The starting design is a 79-residue minibinder against a cupin domain-containing protein annotated as an (S)-ureidoglycine aminohydrolase. Nothing here is measured: structures and outcomes alike are computed.

Target: MGHSSEQPVKTRFAPGFCVGSRHNSAMNTHAPRLIKLTAQPTGTPDTDHPKPDRLVHGNPLRETWNRVDAALPAGRVYCGVWRCEPGRWRIAMGETERELFTVLLGRCRVHDALGGFEEVGPGEGLYIPPGFAGEFEVLEALTKTYMIAE

Starting design: NRNRHNGDNVSDEELAQILVRHVEGALAAGDSRAAQAALDFLEGVLEAAGPELVELFRETVEYLKEEIRKLREEEEAAQ

Predicted structure:
């Protein structure tokens, strides 16, 4: 079951008393909130592994703390923190999908399909453009922030 | 599916189609080594996906191999 946080409106409204009587402070998801992304995120992550037919080596556990899942006029945006064990697997971005990530801990390489790569360590970021195909390689247990728009 | 990072949301067929475009782009740029690298990547994807996808792309792969061969001959003749 997805946490579609871009549908923040949950239906605990009491008719006629919605705003004033409930004094909707901490439960009011309508007010915009700043969200800090940190190397030690709280809460239970979603976990997975790369699909077996995408694996090049390893079978790294991936942990995702997705903090933003919001509608845009022509797409969606996601933001969060991601952690991954060492490993390497094939990736591709859809034609309308892009990602910007920044490494907080660890080190990775993103290999293109043309024989090149970019290595990314703490304090560095990488933009992965629409239509990119390549491999994601984690060299040292990685913690990154990300923003994905599609 | 809500997990939209790590490039996992693209089907194997779509990934193969993207890689065909990478080979074609390298060919258009006159870069036979890049084209071969992208083709090798494509063939790895197809083999991992299975025989149905291999067959679906068989003619395309044969065509791309021939285009790379022609480009290499042009490059060798220019040396």
């Amino acid at each position: 079951m997805g946490h579609s946080s871009e549908q923040p409106v949950k239906t605990r409204f009491a008719p006629g008393f919605c705003v004033g009587s409930r004094h909707n402070s901490a439960m009011n998801t309508h007010a915009p909130r700043l969200i800090k992304l940190t190397a030690q995120p709280t809460g239970t992550p979603d976990t997975d592994h790369p699909k077996p037919d995408r694996l090049v080596h390893g079978n790294p556990l991936r942990e995702t703390w997705n903090r933003v899942d919001a509608a845009l006029p022509a797409g969606r945006v996601y933001c969060g923190v991601w952690r991954c064990e060492p490993g390497r697997w094939r990736i591709a971005m859809g034609e309308t999908e892009r990602e910007l990530f920044t490494v907080l801990l660890g080190r990775c390489r993103v290999h293109d399909a043309l024989g090149g790569f970019e290595e990314v360590g703490p304090g560095e970021g990488l933009y992965i453009p629409p239509g990119f195909a390549g491999e994601f390689e984690v060299l040292e247990a990685l913690t990154k922030t990300y923003m994905i728009a599609e | 599916n809500r997990n939209r990072h790590n490039g996992d949301n693209v089907s194997d067929e779509e990934l193969a189609q993207i890689l065909v475009r990478h080979v074609e782009g390298a060919l258009a740029a006159g870069d036979s080594r890049a084209a071969q690298a992208a083709l090798d990547f494509l063939e790895g994807v197809l083999e991992a996906a299975g025989p149905e996808l291999v067959e679906l792309f068989r003619e395309t792969v044969e065509y791309l191999k021939e285009e790379i061969r022609k480009l290499r001959e042009e490059e060798e003749a220019a040396q």

The binder sits on the target through an N-terminal loop and two helices. The loop runs past the target's Arg62, Trp82 and Ile148, with binder Asp8 forming a salt bridge to Arg62. Helix 1 reaches from the target's Arg54 to its Gly131–Ala133 loop, and helix 2 rests against the target's Ala113 and Leu114. Every replacement is made in the binder, on the running best.

## Variant 1: R2P + A34K

Binder Arg2, in the loop, has no steady partner, and Ala34 in helix 2 rests on the target's Leu114. The predicted change in binding is an increase, and this becomes the running best. Pro2 grazes the target's Asp46, while Lys34 stays on Leu114. Proline may stiffen the loop, and lysine offers leucine a longer aliphatic stem, but their effects cannot be separated.

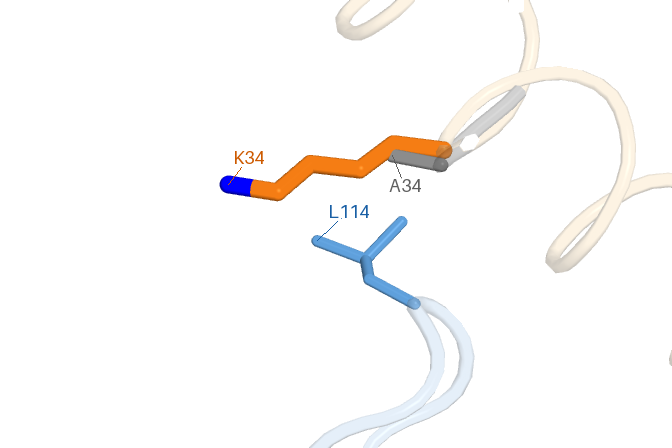
A34K beside the target's Leu114, with the old side chain gray, the new one orange and target residues blue. Each close-up shows one of several predicted models, with close polar atoms joined by dashes; only those that persist from model to model count as bonds in the text.

## Variant 2: H5Y + S11Q

In the running best, binder His5 lies against the target's Thr64 and Tyr78, and Ser11 brushes its Arg54. Should these replacements be adopted, the target is predicted to be held more weakly, so they are dropped. Tyr5 extends to the target's Tyr146 and Ile148 and hydrogen-bonds to Asn66, while Gln11 still only brushes Arg54. The broader contact does not explain the loss.

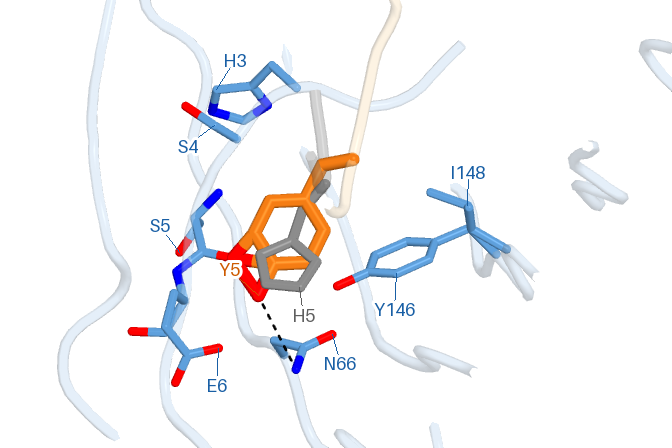
H5Y with the target's Asn66, Tyr146 and Ile148.

## Variant 3: N6D + D8S

Binder Asn6 lightly touches the target's Arg62, Thr64, Trp82 and Trp89, and Asp8 holds the salt bridge to Arg62. Predicted affinity goes down, and the running best stands. Asp6 takes over the bridge, Ser8 makes only glancing contacts, and the pose shifts, with binder Arg4 losing its bridge to the target's Glu150. Moving the acid along the loop may pull it out of register.

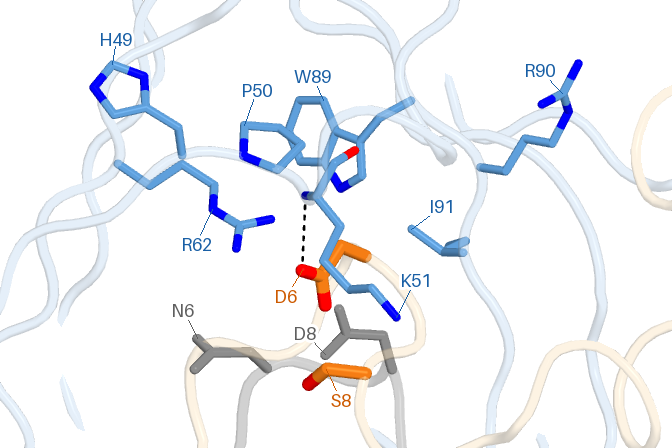
N6D + D8S near the target's Lys51, Arg62 and Trp89, with the old binder laid onto the new pose.

## Variant 4: L15Y + K34L

Binder Leu15 in helix 1 leans on the target's Arg54, and Lys34 on its Leu114. Computed binding decreases, and neither replacement is kept. Tyr15 spreads across the target's Arg90, Ile91, Ala92 and Ala133 and hydrogen-bonds to the backbone of Ile91 and Gly134. Leu34 stays on Leu114, but binder Ala38 loses its backbone hydrogen bond to the target's Ala113. The bulky ring may disturb how the helices sit.

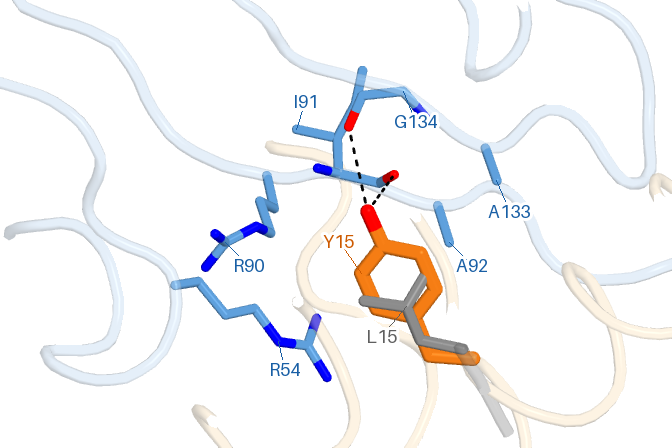
L15Y among the target's Arg54, Ile91, Ala92 and Gly134.

## Variant 5: R4P + A37N + F41A

Binder Arg4 touches the target's Tyr78 and pairs with its Glu150. In helix 2, Ala37 meets the target's Leu114, and Phe41 covers its Arg90, Ala113, Gly134 and Glu135. With these adopted, the target is expected to be held more tightly, and all three are carried forward.

Pro4 keeps Tyr78 without the salt bridge, Asn37 hydrogen-bonds to the Leu114 backbone, and Ala41 just reaches Ala113. The pose shifts, bringing binder Ile18 and His22 against the target's Ala133 and Phe132, respectively. Removing the phenyl ring may let the helices reseat, though no single replacement can take the credit.

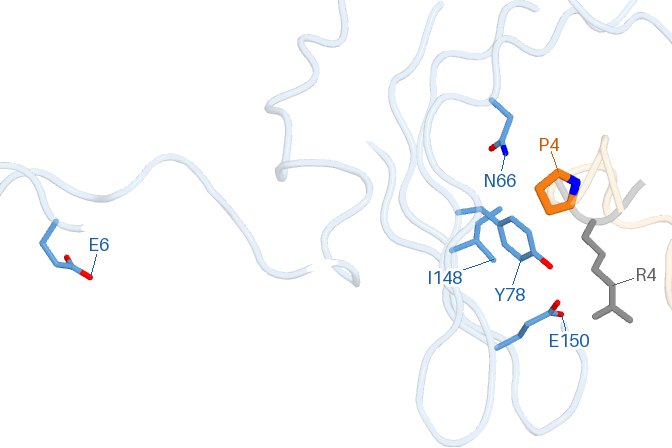
R4P near the target's Tyr78, Ile148 and Glu150.

## Variant 6: N6P + D8E

Binder Asn6 now hydrogen-bonds to the target's Asp48 and lies against Arg62, while Asp8 touches the target's Lys51 and bridges to Arg62. Predicted affinity falls, so the pair is set aside. Glu8 keeps the bridge and adds hydrogen bonds to the target's Lys51 and Trp89. Pro6 turns to the target's Met93, giving up the Asp48 bond. That lost bond might matter, but the contacts offer no clear cause.

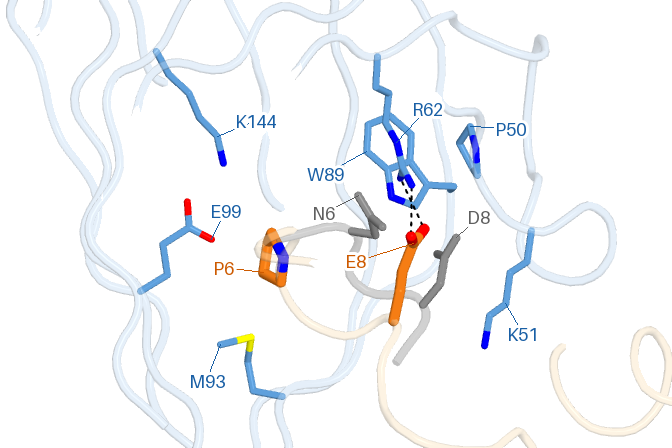
N6P + D8E with the target's Lys51, Arg62, Trp89 and Met93.

## Variant 7: N3K + N6P + D8E

The same pair is joined by a replacement at binder Asn3, which skims the target's Asp46, Asp48 and Thr64. The modelled change in binding is a decrease, leaving the running best as it was. Lys3 bridges to Asp48, Pro6 meets the target's Ile148, and Glu8 holds Arg62. However, binder His5 leaves the target's Trp82, and His22 loses its hold on the target's Phe132 and Ala133. Those losses may outweigh the new charge pair.

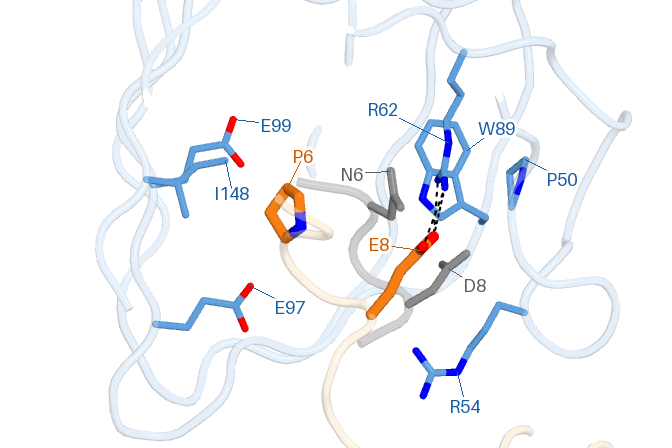
N6P + D8E with the target's Arg62, Trp89 and Ile148.

## Variant 8: N3K + E43Q + G44S

Binder Asn3 has the same light contacts. In helix 2, Glu43 has no lasting partner and Gly44 grazes the target's Arg90. Should these be adopted, the predicted grip on the target is about the same, and they are not kept. Lys3 again bridges to the target's Asp48, while Gln43 and Ser44 add nothing. An exposed salt bridge probably earns little here, particularly as neighbouring loop contacts are lost.

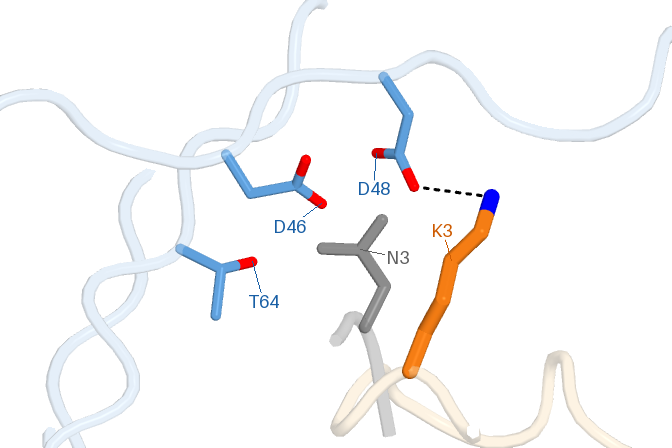
N3K with the target's Asp46, Asp48 and Thr64.

## Variant 9: D12N + L15A + G44S

Binder Asp12, in helix 1, bridges to the target's Arg54 but also sits near its like-charged Asp53. Leu15 leans on Arg54, and Gly44 is at the edge of the target's Arg90. Predicted affinity goes up, giving a new running best.

Asn12 hydrogen-bonds to both Asp53 and Arg54, as a neutral amide can by donating and accepting. Ala15 lightly meets the target's Ala92, and Ser44 changes little. Relief of charge repulsion and reduced bulk at position 15 are both plausible causes.

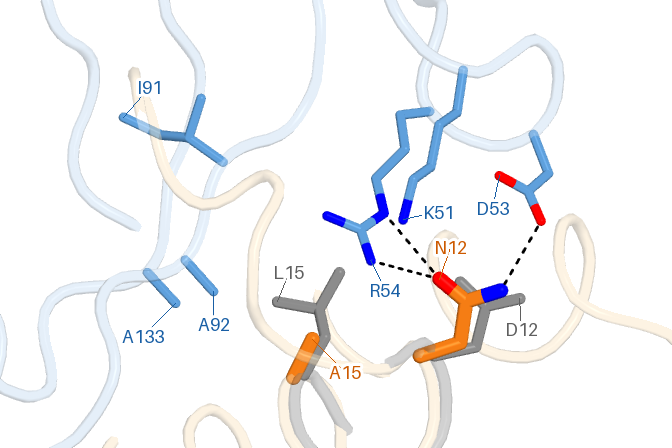
D12N + L15A with the target's Asp53, Arg54 and Ala92.

## Variant 10: N3K + N6P

Binder Asn3 now hydrogen-bonds to the target's Asp46, and Asn6 lies against its Ile91 and Phe136. Computed binding shows essentially no change, so the running best stays. Lys3 trades the hydrogen bond for a bridge to the target's Asp48, and Pro6 keeps only slight contact with Ile91. The loop seems to exchange contacts of similar worth.

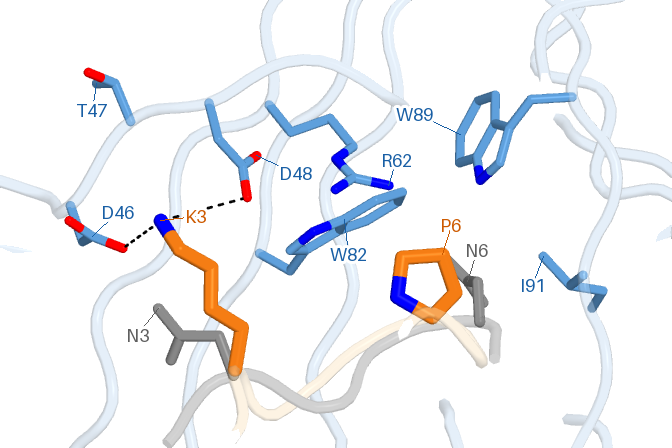
N3K + N6P with the target's Asp46, Asp48 and Ile91.

## Variant 11: N3K + N6P + E43Q

The same binder asparagines are replaced, along with Glu43, which is still clear of the target. With these in place, the target is predicted to be held about equally tightly, and none is retained. This time Lys3 merely brushes the target's Tyr78, Pro6 sits against its Met93, Glu99 and Ile148, and Gln43 remains free. Such different placements of the same residues suggest a loosely defined loop.

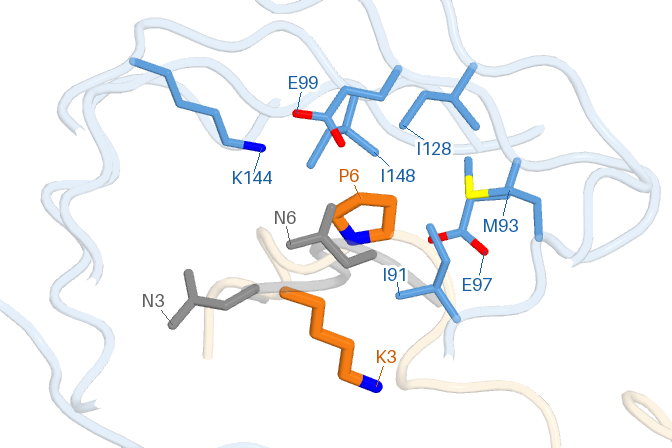
N3K + N6P with the target's Met93, Glu99 and Ile148.

## Variant 12: N6A + H22Q

Binder Asn6 contacts the target's Ile91 and Phe136, while His22 in helix 1 hydrogen-bonds to the target's Gly131 backbone and rests on Phe132 and Ala133. Predicted affinity stays about the same, and the running best is unchanged. Ala6 settles by the target's Met93, Glu99 and Ile148, and Gln22 makes only faint contacts. Either the histidine is dispensable or gains in the loop offset its loss.

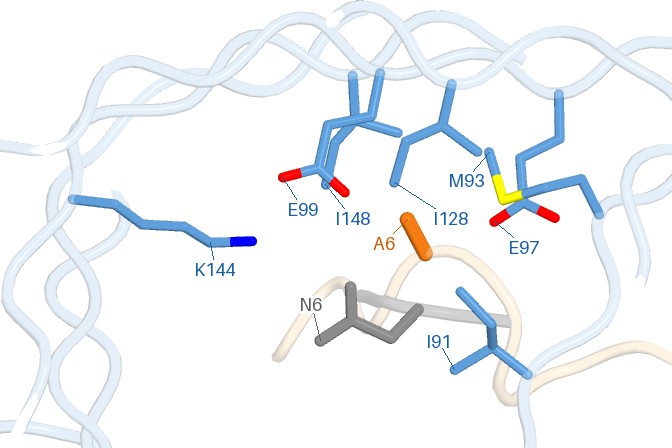
N6A with the target's Met93, Glu99 and Ile148.

## Variant 13: N3Y + N37H

Binder Asn3 bonds to the target's Asp46, and Asn37 to the backbone of its Leu114. No appreciable change in binding is predicted, so both asparagines remain. Tyr3 lies against the target's Thr64, Asn66 and Tyr78, and His37 against its Leu114 and Gly115. Ring packing appears to make up for the lost hydrogen bonds without bettering them.

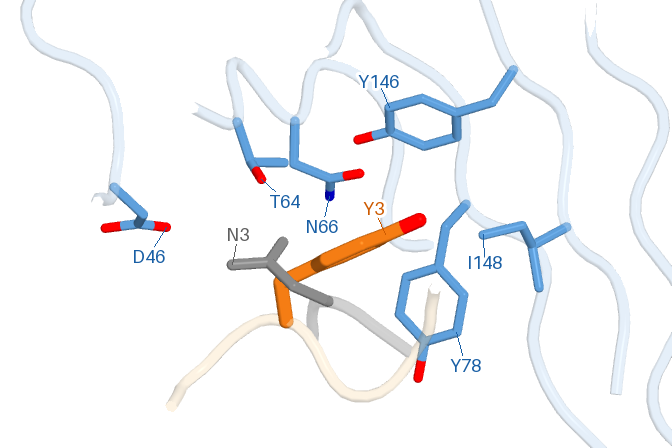
N3Y with the target's Thr64, Asn66 and Tyr78.

## Variant 14: K34A + A48E

Both positions are in helix 2, where binder Lys34 rests on the target's Leu114 and Ala48 on its Asp53. Should the pair be adopted, the expected hold on the target is weaker, and it is dropped. Ala34 still touches Leu114. Glu48 reaches the target's Arg90 but also puts a carboxylate beside Asp53. Repulsion or crowding there could be responsible, as could the loss of the lysine.

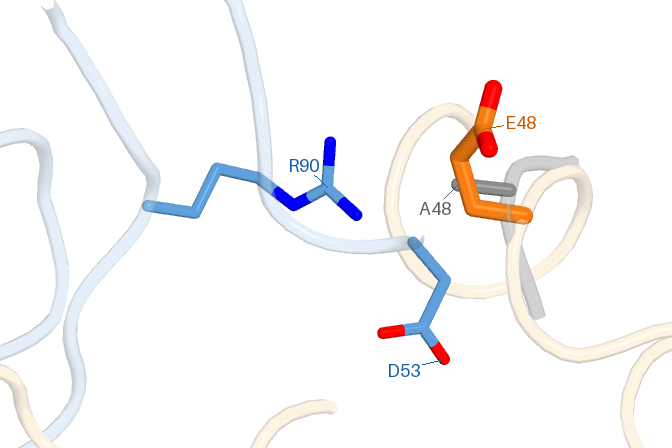
A48E with the target's Asp53 and Arg90.

## Variant 15: H5N + N37Y + A48H

Binder His5 sits against the target's Trp82 and Ile148, Asn37 bonds to its Leu114 backbone, and Ala48 touches its Asp53. Predicted affinity goes down, and the running best holds. Asn5 leaves the hydrophobic pair and just reaches the target's Thr64. Tyr37 covers the target's Ala113 to Gly115 without the hydrogen bond, and His48 meets Asp53 and Arg90. Lost packing at position 5 or extra bulk on helix 2 may be the cost.

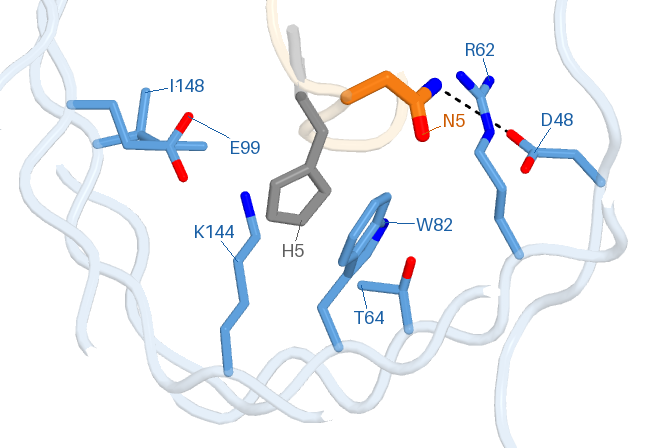
H5N near the target's Thr64, Trp82 and Ile148.

## Variant 16: D8N + A38V

Binder Asp8 bridges to the target's Arg62 and bonds through its backbone to Lys51. Ala38 shares a backbone-to-backbone hydrogen bond with the target's Ala113. The predicted change in binding is a large decrease, and the variant is discarded. The binder's placement becomes too uncertain to read contacts from. Asparagine lacks the charge for a salt bridge, and branched valine could obstruct the close backbone approach, so either might be responsible.

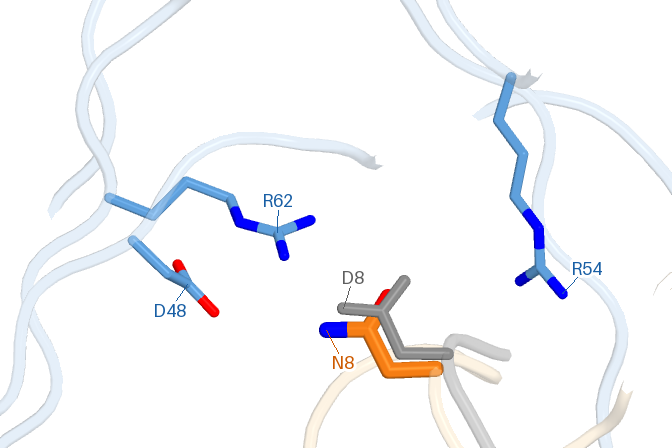
D8N near the target's Asp48, Arg54 and Arg62.

## Variant 17: N3S + P4L + S44G

Binder Asn3 bonds to the target's Asp46, Pro4 lies against its Tyr78 and Ile148, and Ser44 skims its Arg90. With these adopted, the modelled grip is about as tight as before, so the running best stays. Ser3 brushes the target's Asp48 and Arg62, Leu4 keeps Tyr78, and Gly44 still skims Arg90. These positions seem tolerant, which suggests G44S contributed little to variant 9.

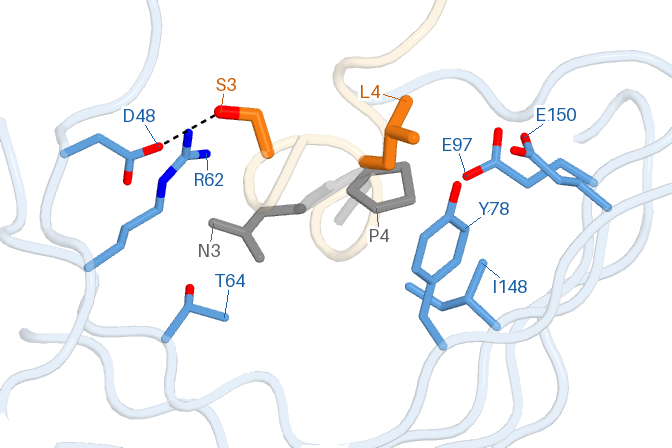
N3S + P4L with the target's Asp48, Arg62, Tyr78 and Ile148.

## Variant 18: G7F + A15I

Binder Gly7 makes a backbone hydrogen bond to the target's Arg54, and Ala15 lightly touches its Ala92. Predicted affinity drops, and neither replacement is carried forward. Phe7 nestles among the target's Trp89, Ile91, Met93 and Phe136, and Ile15 meets its Arg54 and Ala92. Meanwhile, binder Ile18 comes off the target's Gly131, and His22 off its Phe132 and Ala133. The added bulk may displace helix 1.

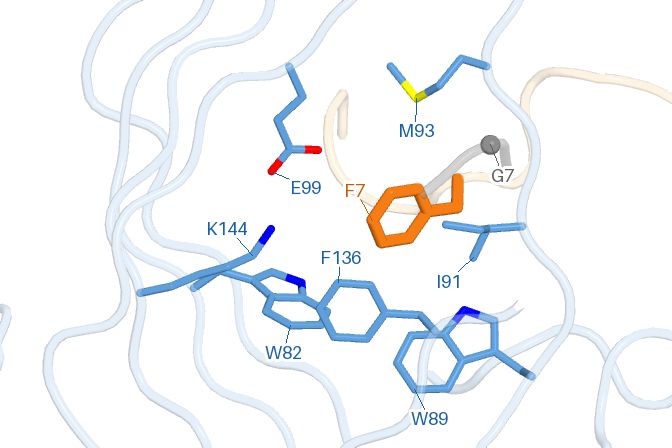
G7F among the target's Trp89, Ile91, Met93 and Phe136.

## Variant 19: D8E + D40N

Binder Asp8 holds the target's Arg62 and Lys51, while Asp40 in helix 2 has no stable contact. The computed change in binding is an increase, and both replacements are kept. Glu8 preserves the Arg62 bridge, adds a hydrogen bond to the Lys51 backbone, and lies along the target's Lys51, Arg54 and Trp89. Binder Asn6 gains a bond to the target's Trp82, and Asn40 stays unengaged.

Glutamate's extra reach may help, but D8E also appears in variants 6 and 7, alongside Pro6 and on an earlier design. Any benefit probably depends on its surroundings, and removing the charge at position 40 could also contribute.

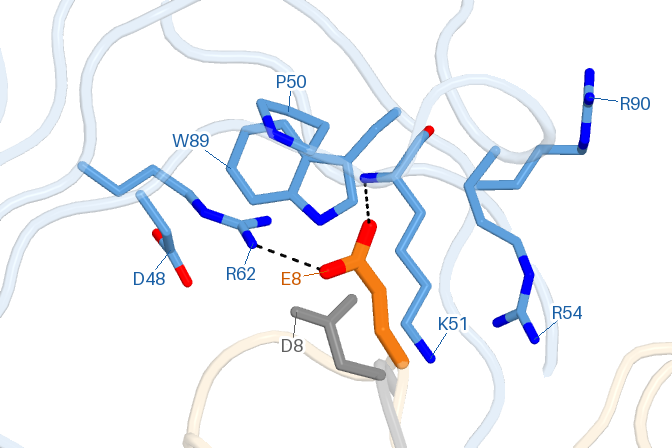
D8E with the target's Lys51, Arg54, Arg62 and Trp89.

## The resulting design

Variant 19 is the overall best, with a confidently modelled interface and far better predicted binding than the start. It carries R2P + R4P + D8E + D12N + L15A + A34K + A37N + D40N + F41A + G44S.

Final design: NPNPHNGENVSNEEAAQILVRHVEGALAAGDSRKAQNALNALESVLEAAGPELVELFRETVEYLKEEIRKLREEEEAAQ

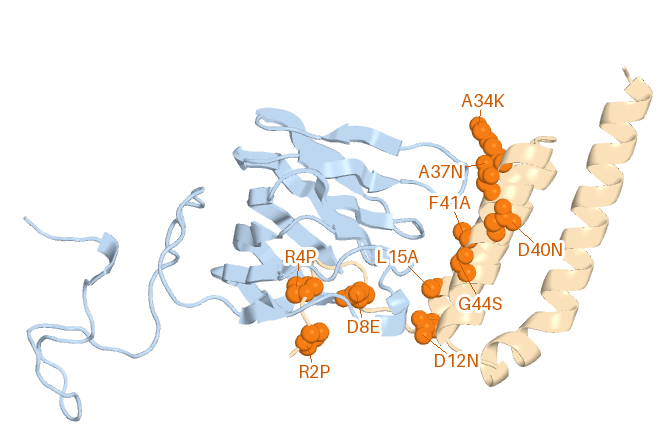
The whole final complex, with the target pale blue, the binder pale orange and side chains that differ from the start as orange spheres.

## What this target wants

In the binder's loop, the predictions favor an acid at position 8 facing the target's Arg62, ideally glutamate with Asn6 nearby. They also favor keeping His5 and Gly7, whose backbone pairs with the target's Ala92. Positions 3 and 4 tolerate varied side chains.

On helix 1, they favor a neutral amide at position 12, between the target's Asp53 and Arg54, and a small residue at 15. Binder Ile18, Leu19 and His22 cover the target's Gly131–Ala133 loop, and Arg21 pairs with its Glu95, although only His22 of these is varied. On helix 2, they favor Lys34 and Asn37 against the target's Leu114, with alanine at 38, 41 and 48.

The changes to avoid are losing the acid at position 8 and adding bulk at 7, 15, 38 or 48. Because replacements always come in groups, these preferences remain inferences. Overall, the predictions favor close backbone approach and well-matched polar groups over large side chains that simply touch more of the target.